# Side-chain requirements of a minibinder against a scytalone dehydratase-like domain

The site on this scytalone dehydratase-like domain-containing protein from Dikarya poses a mixed chemical problem. Its strands present largely nonpolar side chains, while its loops and helices intersperse aromatic rings with polar and charged groups. A binder must cover the former without leaving the latter buried and unpaired.

Target sequence: MASQQPTFQDVLGCQEALYEWAESYDTKDWDRLAKCIAPTLRIDYRSFLDKLWEAMAADEFIQMASSPHFLGNKRIKTQHFVGGAVRWTKTSDTDMVGYHQMRVAHQKYEDEELTRVAVKGHAHGMATVQYRKVDGTWKFAGIEPGIRWSEYDYDKIFQPDGTA

Starting sequence of the 85-residue minibinder: NDDGEDTTPEGRVRNAVLSYLFRRFLRAFRAGDLRGQKAAARRMLGFPITPVGDYLARRKRRNDGDPVVAAAVNQARLLLSLLFF

Backbone model:
């Protein structure tokens, strides 16, 4: 299917959804996340685990994101810095794909007082993000992450507590 | 439950399956078999991520000081890290 030309309003709507997604993660505001995602999402982890959710329910996506083993861990602070898309593709009146540079900073603190850093680690790369127009509003509808490199102790950020 | 472990019938079945999958993961980890590690981790995703994470955290706490088990748990968690990005 030939791609359509995105309008300025399409791009702005998708960028707003992406910003809301990133801010929801970084502020751990899961109600905000619920408002910016589509009812189902395509979550593509084939590059890591050969796993693809073709249509993950939004509630499942939120529970995964908010898990205390990931971003629900109050000792972990993040910033999901999203670049502007290097390319947009509109595949239908209601479907867009954005190809974004992304960097994510992580600090894990020793406790929930958030005063002493225990681990620092950052990931750098790309995200391919799908967007779907739902009731006239563009929503975040999927992601394929692509880590190109990481720095410091990224591999330790999400480790469970305990000694080796 | 005492340690946050789900002791309902459904929880006990899930924990038994996760225990089996982790034993397969651990065997692959000891052998340096990344393909086997990924296959076992992918099968764990047949369950919601929080119970899987709970299981792995308990396994690390109950490792009786075995650094290979702790390292294997860390590796499994890294392979399951879906949301860092």
């Amino acid at each position: 299917m030939a791609s359509q030309q995105p309008t300025f309003q399409d791009v702005l709507g998708c960028q707003e959804a992406l910003y809301e997604w990133a801010e929801s993660y970084d502020t751990k505001d899961w109600d905000r996340l619920a408002k910016c995602i589509a009812p189902t999402l395509r979550i593509d982890y084939r590059s890591f685990l050969d796993k693809l959710w073709e249509a993950m329910a939004a509630d499942e996506f939120i529970q995964m994101a908010s898990s205390p083993h990931f971003l629900g861990n109050k000792r972990i602070k993040t910033q999901h810095f999203v670049g502007g898309a290097v390319r947009w593709t509109k595949t239908s009146d209601t479907d867009m794909v954005g190809y974004h540079q992304m960097r994510v900073a992580h600090q894990k603190y020793e406790d929930e007082e958030l005063t002493r850093v225990a681990v620092k680690g950052h990931a750098h790369g790309m995200a391919t993000v799908q967007y779907r127009k739902v009731d006239g509003t563009w929503k975040f509808a999927g992601i394929e992450p692509g880590i190109r490199w990481s720095e410091y102790d990224y591999d330790k950020i999400f480790q469970p507590d305990g000694t080796a | 439950n005492d340690d946050g472990e789900d002791t309902t019938p459904e929880g006990r079945v899930r924990n038994a399956v996760l225990s089996y999958l982790f034993r397969r993961f651990l065997r692959a980890f000891r052998a340096g078999d990344l393909r086997g590690q990924k296959a076992a981790a992918r099968r764990m995703l047949g369950f919601p991520i929080t119970p899987v994470g709970d299981y792995l955290a308990r396994r690390k706490r109950r490792n009786d000081g075995d650094p290979v088990v702790a390292a294997a748990v860390n590796q499994a968690r890294l392979l399951l890290s879906l949301l860092f990005f």

All structures and outcomes here are computed predictions, with no laboratory measurement behind them. Each variant carries substitutions in the binder and is compared with the baseline, the best design up to that point.

## 1. p.Arg77His + p.Leu82Trp

In binder helix 4, Arg77 lies against the target's His69, Phe158 and Pro160, while Leu82 touches its Tyr45. Checked in silico, the pair looks like an upgrade and becomes the baseline. His77 gives up a hydrogen bond to target His69 but adds Phe70, and Trp82 reaches target Phe48 and Ile147. Broader nonpolar contact may explain the gain, although this comparison cannot apportion it.

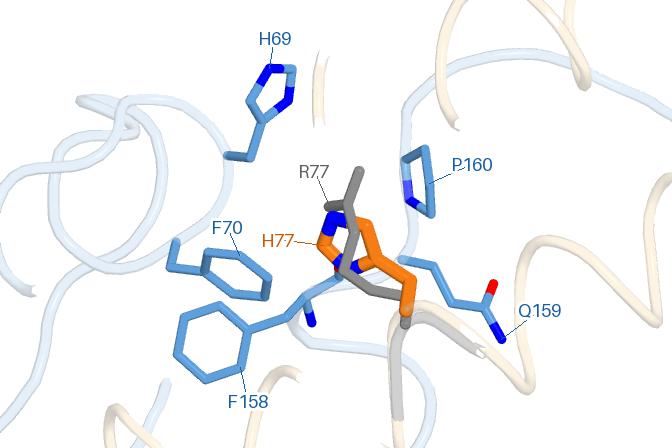
The p.Arg77His substitution, with the old side chain gray, the new one orange, and target residues including His69, Phe70, Phe158 and Pro160 blue. Dashes in these pictures mark polar contacts in a single prediction; the text counts only contacts that most of the models share.

## 2. p.Phe85His

The binder's terminal Phe85 rests on the target's strands at Met102, Val104, Ala123, Pro145 and Ile147. With histidine here, the design is predicted to bind far more poorly than the baseline. Of those partners, only Ile147 remains. A smaller, polar ring is probably a poor match for so hydrophobic a surface.

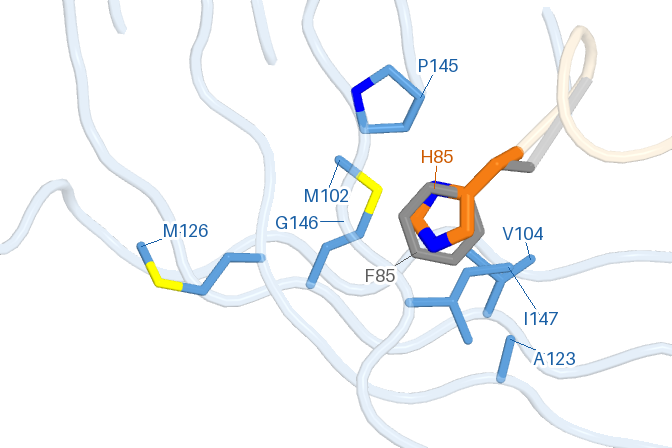
The p.Phe85His substitution beside target Met102, Val104, Ala123, Pro145 and Ile147.

## 3. p.Leu78Tyr

Leu78, in binder helix 4, touches target Asp155. According to the prediction, the tyrosine variant binds better than the baseline, which it replaces. Tyr78 adds contact with target Tyr154, which also gains a hydrogen bond from binder Ser81. The larger ring plausibly seats the binder more fully against this target helix.

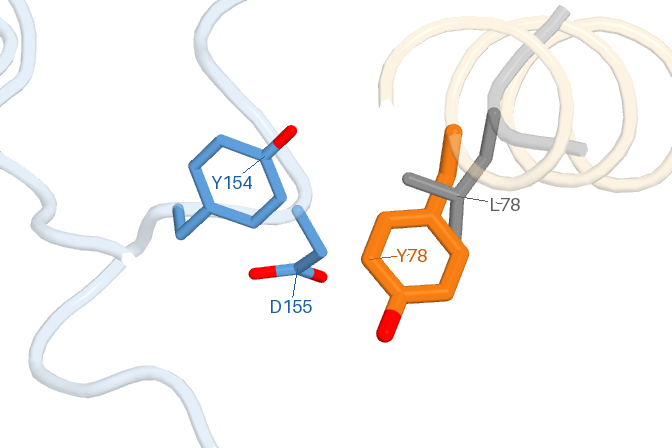
The p.Leu78Tyr substitution beside target Tyr154 and Asp155.

## 4. p.Trp82Phe

Binder Trp82 now spans the target's Phe48, Ala123, Ile147, Ser150 and Tyr154. In silico, phenylalanine looks like a downgrade. It retains Phe48, Ile147 and a backbone hydrogen bond to target Tyr45, but loses the other partners. A single ring seems too small to bridge the surface that the indole covers.

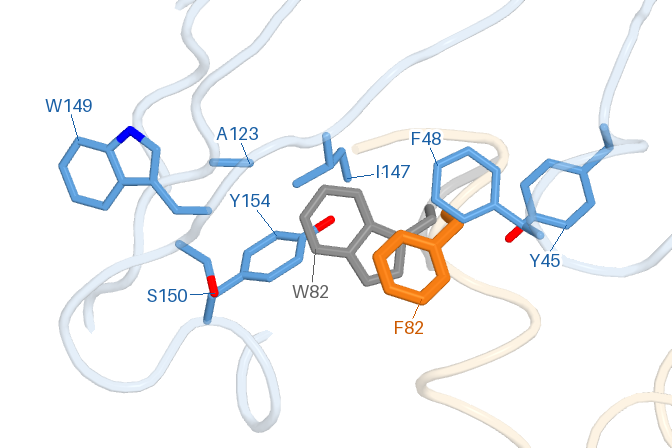
The p.Trp82Phe substitution among target Tyr45, Phe48, Ala123, Ile147, Ser150 and Tyr154.

## 5. p.Gly53Met

Gly53, in binder helix 3, only grazes target His69. Methionine here is expected to make a far poorer binder than the baseline. It contacts target His69 and Phe70, but binder His77 and Leu80 lose Phe70, and binder Thr50 loses its hydrogen bond to target Ser67. The added bulk appears to displace neighbouring interactions.

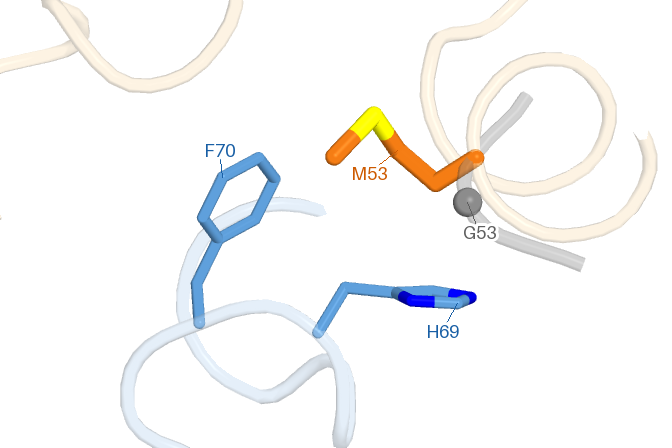
The p.Gly53Met substitution beside target His69 and Phe70.

## 6. p.Leu45His + p.Ile49Thr

Leu45, in binder helix 2, meets target Lys51 and Trp53, while Ile49, in helix 3, meets target Met64 and Phe70. The prediction has this variant binding far worse than the baseline. No reliable arrangement of the complex emerges, so new contacts cannot be described. Both substitutions make a hydrophobic patch more polar, and either could be responsible.

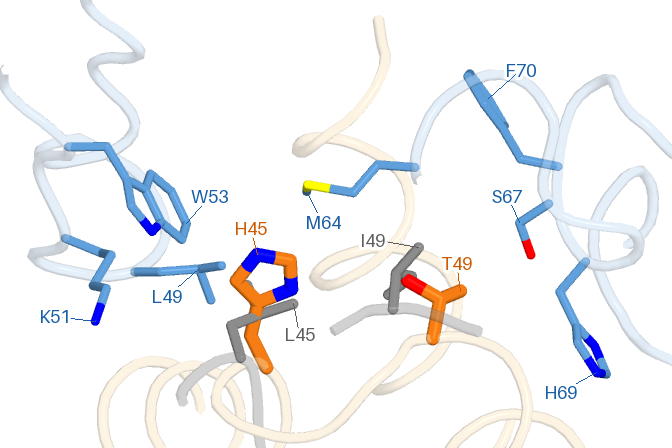
The p.Leu45His + p.Ile49Thr substitutions near target Lys51, Trp53, Met64 and Phe70.

## 7. p.Leu80Pro

Binder Leu80 sits within helix 4, against target Phe70. Assessed computationally, proline looks like a severe downgrade. The binder can no longer be placed with confidence. Proline lacks the amide hydrogen needed for helical hydrogen bonding, so it probably distorts the helix that carries much of the interface.

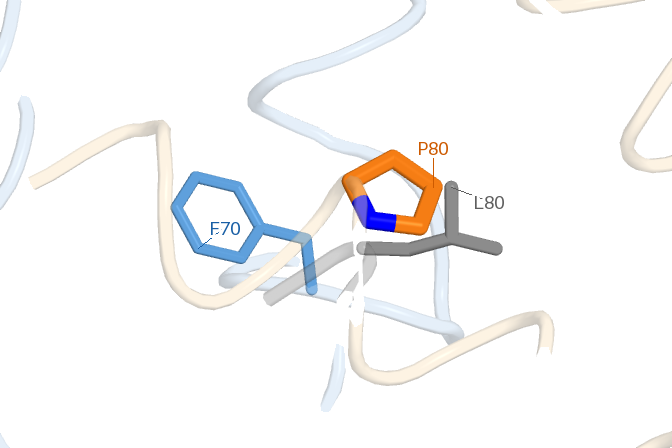
The p.Leu80Pro substitution beside target Phe70.

## 8. p.His77Tyr

Binder His77 touches target His69, Phe70 and Pro160 and hydrogen-bonds to the backbone of Phe158. Tyrosine here gives a predicted better binder and is carried forward as the baseline. It preserves the packing and exchanges the bond to Phe158 for one to His69. The gain may reflect that bond or a more hydrophobic side chain between these target loops.

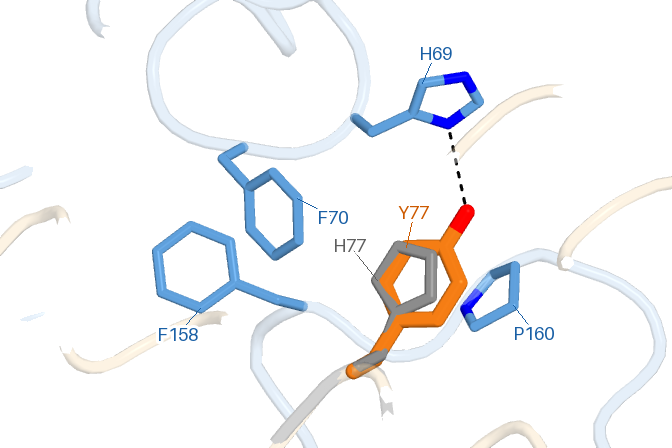
The p.His77Tyr substitution among target His69, Phe70, Phe158 and Pro160.

## 9. p.Gly53Tyr + p.Lys60Thr

In binder helix 3, Gly53 skims target His69, while Lys60 touches target Pro160 and Gly162 and hydrogen-bonds to the Pro160 backbone. As modelled, the variant binds far worse than the baseline. Tyr53 leans on His69, and Thr60 trades the lysine's contacts for target Thr163. Crowding at binder position 53 would agree with variant 5, but the two effects are not separated.

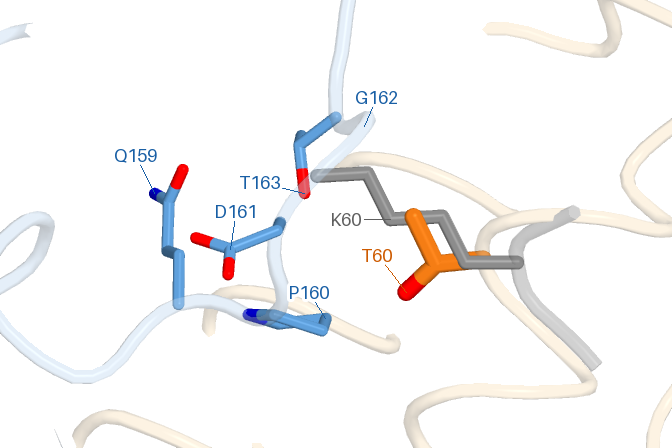
The p.Lys60Thr substitution beside the target loop from Gln159 to Thr163.

## 10. p.Thr50Asn + p.Leu83Tyr

Thr50, in binder helix 3, hydrogen-bonds to target Ser67, and Leu83, in helix 4, lies against target Tyr45 and Trp53. Checked in silico, the pair looks like a large downgrade. Asn50 keeps the bond and Tyr83 adds target Met64, so the local contacts do not explain the result. Binder Trp82 loses target Ala123 and Ser150, however, suggesting a shift of helix 4.

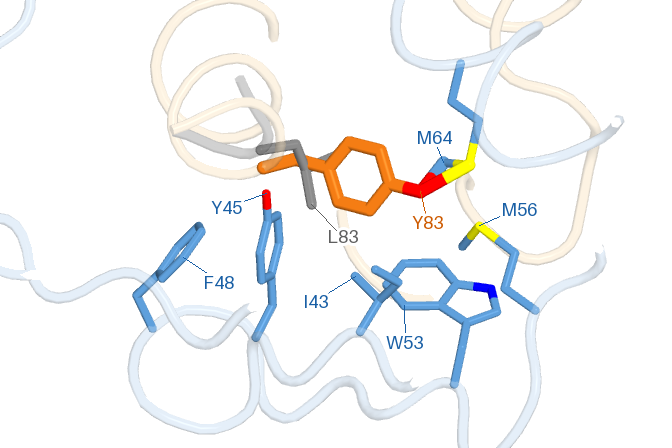
The p.Leu83Tyr substitution near target Tyr45, Phe48, Trp53 and Met64.

## 11. p.Trp82Leu

This substitution restores the starting residue where binder Trp82 bridges target Phe48, the strands and Tyr154. Leucine is predicted to make a poorer binder than the baseline. It retains only Phe48 and loses the backbone hydrogen bond to target Tyr45. Together with variant 4, this supports a contribution from tryptophan itself, probably through its reach.

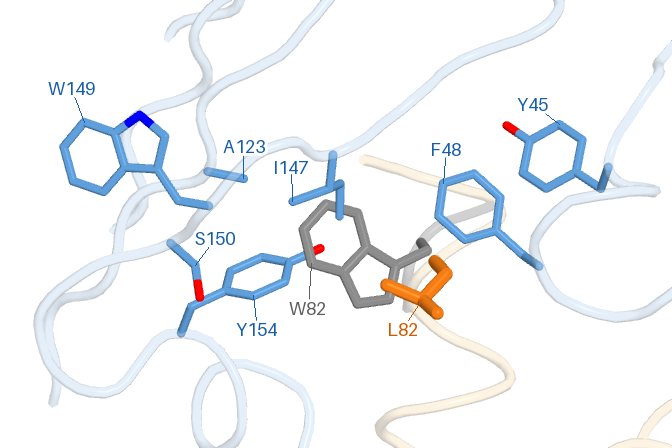
The p.Trp82Leu substitution among target Tyr45, Phe48, Ala123, Ile147, Ser150 and Tyr154.

## 12. p.Leu45Trp + p.Trp82Phe

Binder Leu45 touches target Lys51 and Trp53, and the target partners of binder Trp82 include Ala123 and Ser150. According to the prediction, the variant binds worse than the baseline. Trp45 contacts target Phe70 instead, while Phe82 again misses Ala123 and Ser150. The phenylalanine could account for the decline, leaving the effect of Trp45 uncertain.

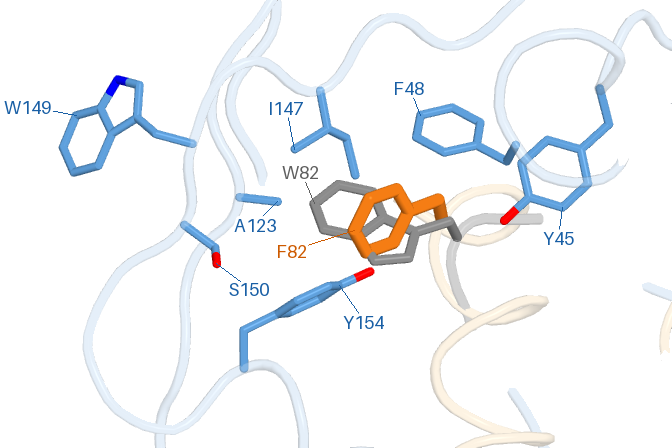
The p.Trp82Phe substitution of this pair, near target Tyr45, Phe48, Ile147 and Tyr154.

## 13. p.Thr50Gln + p.Lys60Gln

Binder Thr50 and Lys60 hydrogen-bond to the target at Ser67 and the Pro160 backbone, respectively. In silico, glutamine at both positions looks like a major downgrade. Gln50 still bonds to Ser67, whereas Gln60 touches Pro160 without a hydrogen bond. These modest changes do not readily explain so large a decline, though variant 10 also replaces Thr50 and fares similarly.

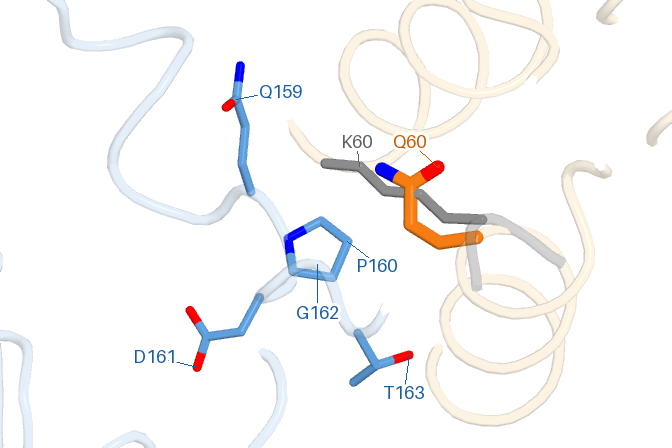
The p.Lys60Gln substitution beside the target loop from Gln159 to Thr163.

## 14. p.Lys60Trp

Binder Lys60, which meets target Pro160 and Gly162, is here replaced alone. With tryptophan, expected binding is on par with the baseline, which keeps its lysine. Trp60 lies along target Gln159, Pro160, Thr163 and Ala164 and hydrogen-bonds to the Gly162 backbone. The positive charge thus seems dispensable, and extra contact with this possibly mobile tail brings no evident benefit.

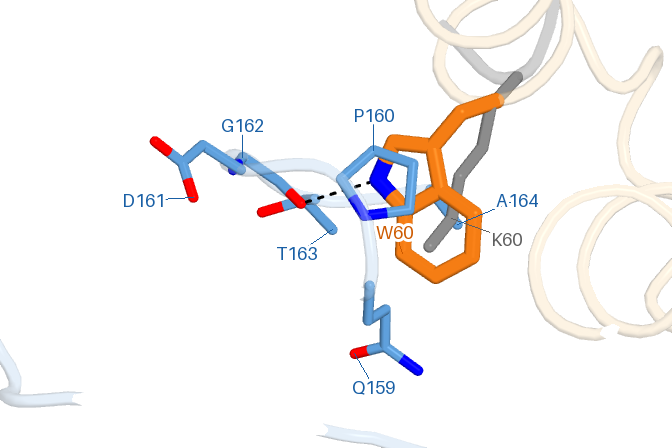
The p.Lys60Trp substitution beside target residues Gln159 to Ala164.

## 15. p.Tyr77Ile

Binder Tyr77 hydrogen-bonds to target His69 and also touches Phe70 and Pro160. As predicted here, the isoleucine variant binds about as well as the baseline, which stays unchanged. Ile77 loses His69 but contacts target Phe70, Phe158 and Pro160. Hydrophobic filling therefore appears sufficient, without a ring or a side-chain hydrogen bond.

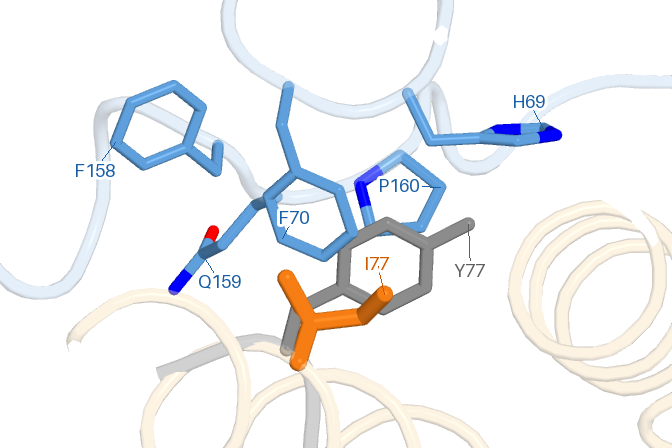
The p.Tyr77Ile substitution among target His69, Phe70, Phe158 and Pro160.

## 16. p.Ala57Tyr

Ala57, in binder helix 3, makes only marginal contact with target His69 and Pro160. Assessed computationally, tyrosine looks neutral and is not retained. Its ring engages both residues, but binder Val73 loses target Pro160 and binder Lys60 loses target Gly162. The gains and losses may simply cancel.

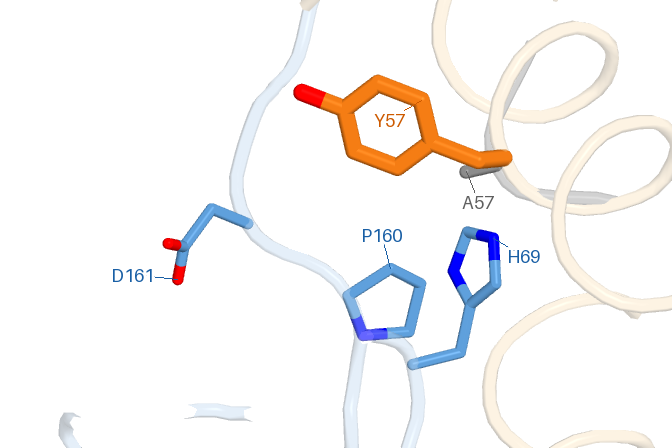
The p.Ala57Tyr substitution beside target His69, Pro160 and Asp161.

## 17. p.Tyr78Lys

Binder Tyr78 rests against target Tyr154 and Asp155. Lysine here is predicted to give a poorer binder than the baseline. It forms a salt bridge with Asp155 but loses Tyr154. As with leucine at this position, the missing aromatic contact probably matters, and a charge pair that competes with water may not compensate.

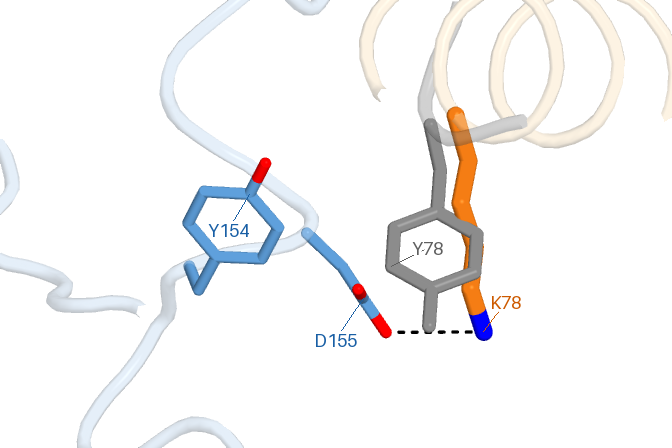
The p.Tyr78Lys substitution beside target Tyr154 and Asp155.

## The preferred design and the requirements of the site

The best design is variant 8, which differs from the start by p.Arg77Tyr + p.Leu78Tyr + p.Leu82Trp. It is predicted to bind far better than the start, with a confidently modelled interface.

Final sequence: NDDGEDTTPEGRVRNAVLSYLFRRFLRAFRAGDLRGQKAAARRMLGFPITPVGDYLARRKRRNDGDPVVAAAVNQAYYLLSWLFF

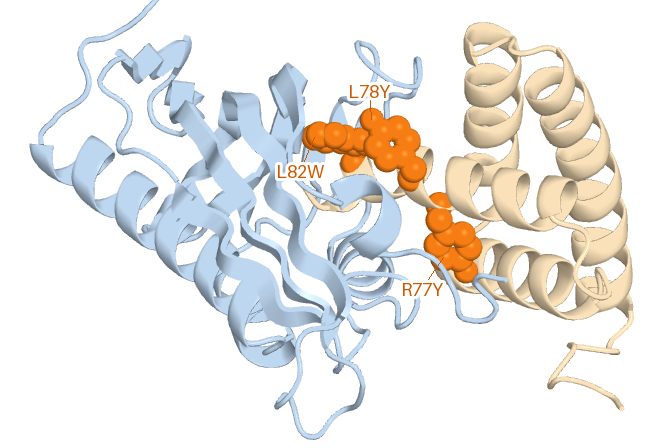
The whole final complex, with the target pale blue, the binder pale orange and the side chains that differ from the start as orange spheres.

The predictions favor an interface carried by binder helix 4 and the terminal residue beyond it. Binder position 82 does best with tryptophan, which spans target Phe48, Ile147 and Tyr154. Position 78 prefers tyrosine against target Tyr154, and position 85 prefers a nonpolar phenyl ring on the target's strands. Position 77 accepts either tyrosine or isoleucine between target Phe70 and Pro160.

Elsewhere in the binder, the predictions favor glycine at position 53. They also support keeping hydrophobic Leu45, Ile49 and Leu83 and the compact, hydrogen-bonding Thr50, although that evidence comes only from paired substitutions. Large aromatic residues at positions 57 and 60 are tolerated without benefit. The changes to avoid are proline within helix 4, bulk at 53, a polar ring at 85, a smaller side chain at 82, and exchanging the aromatic contact at 78 for a salt bridge.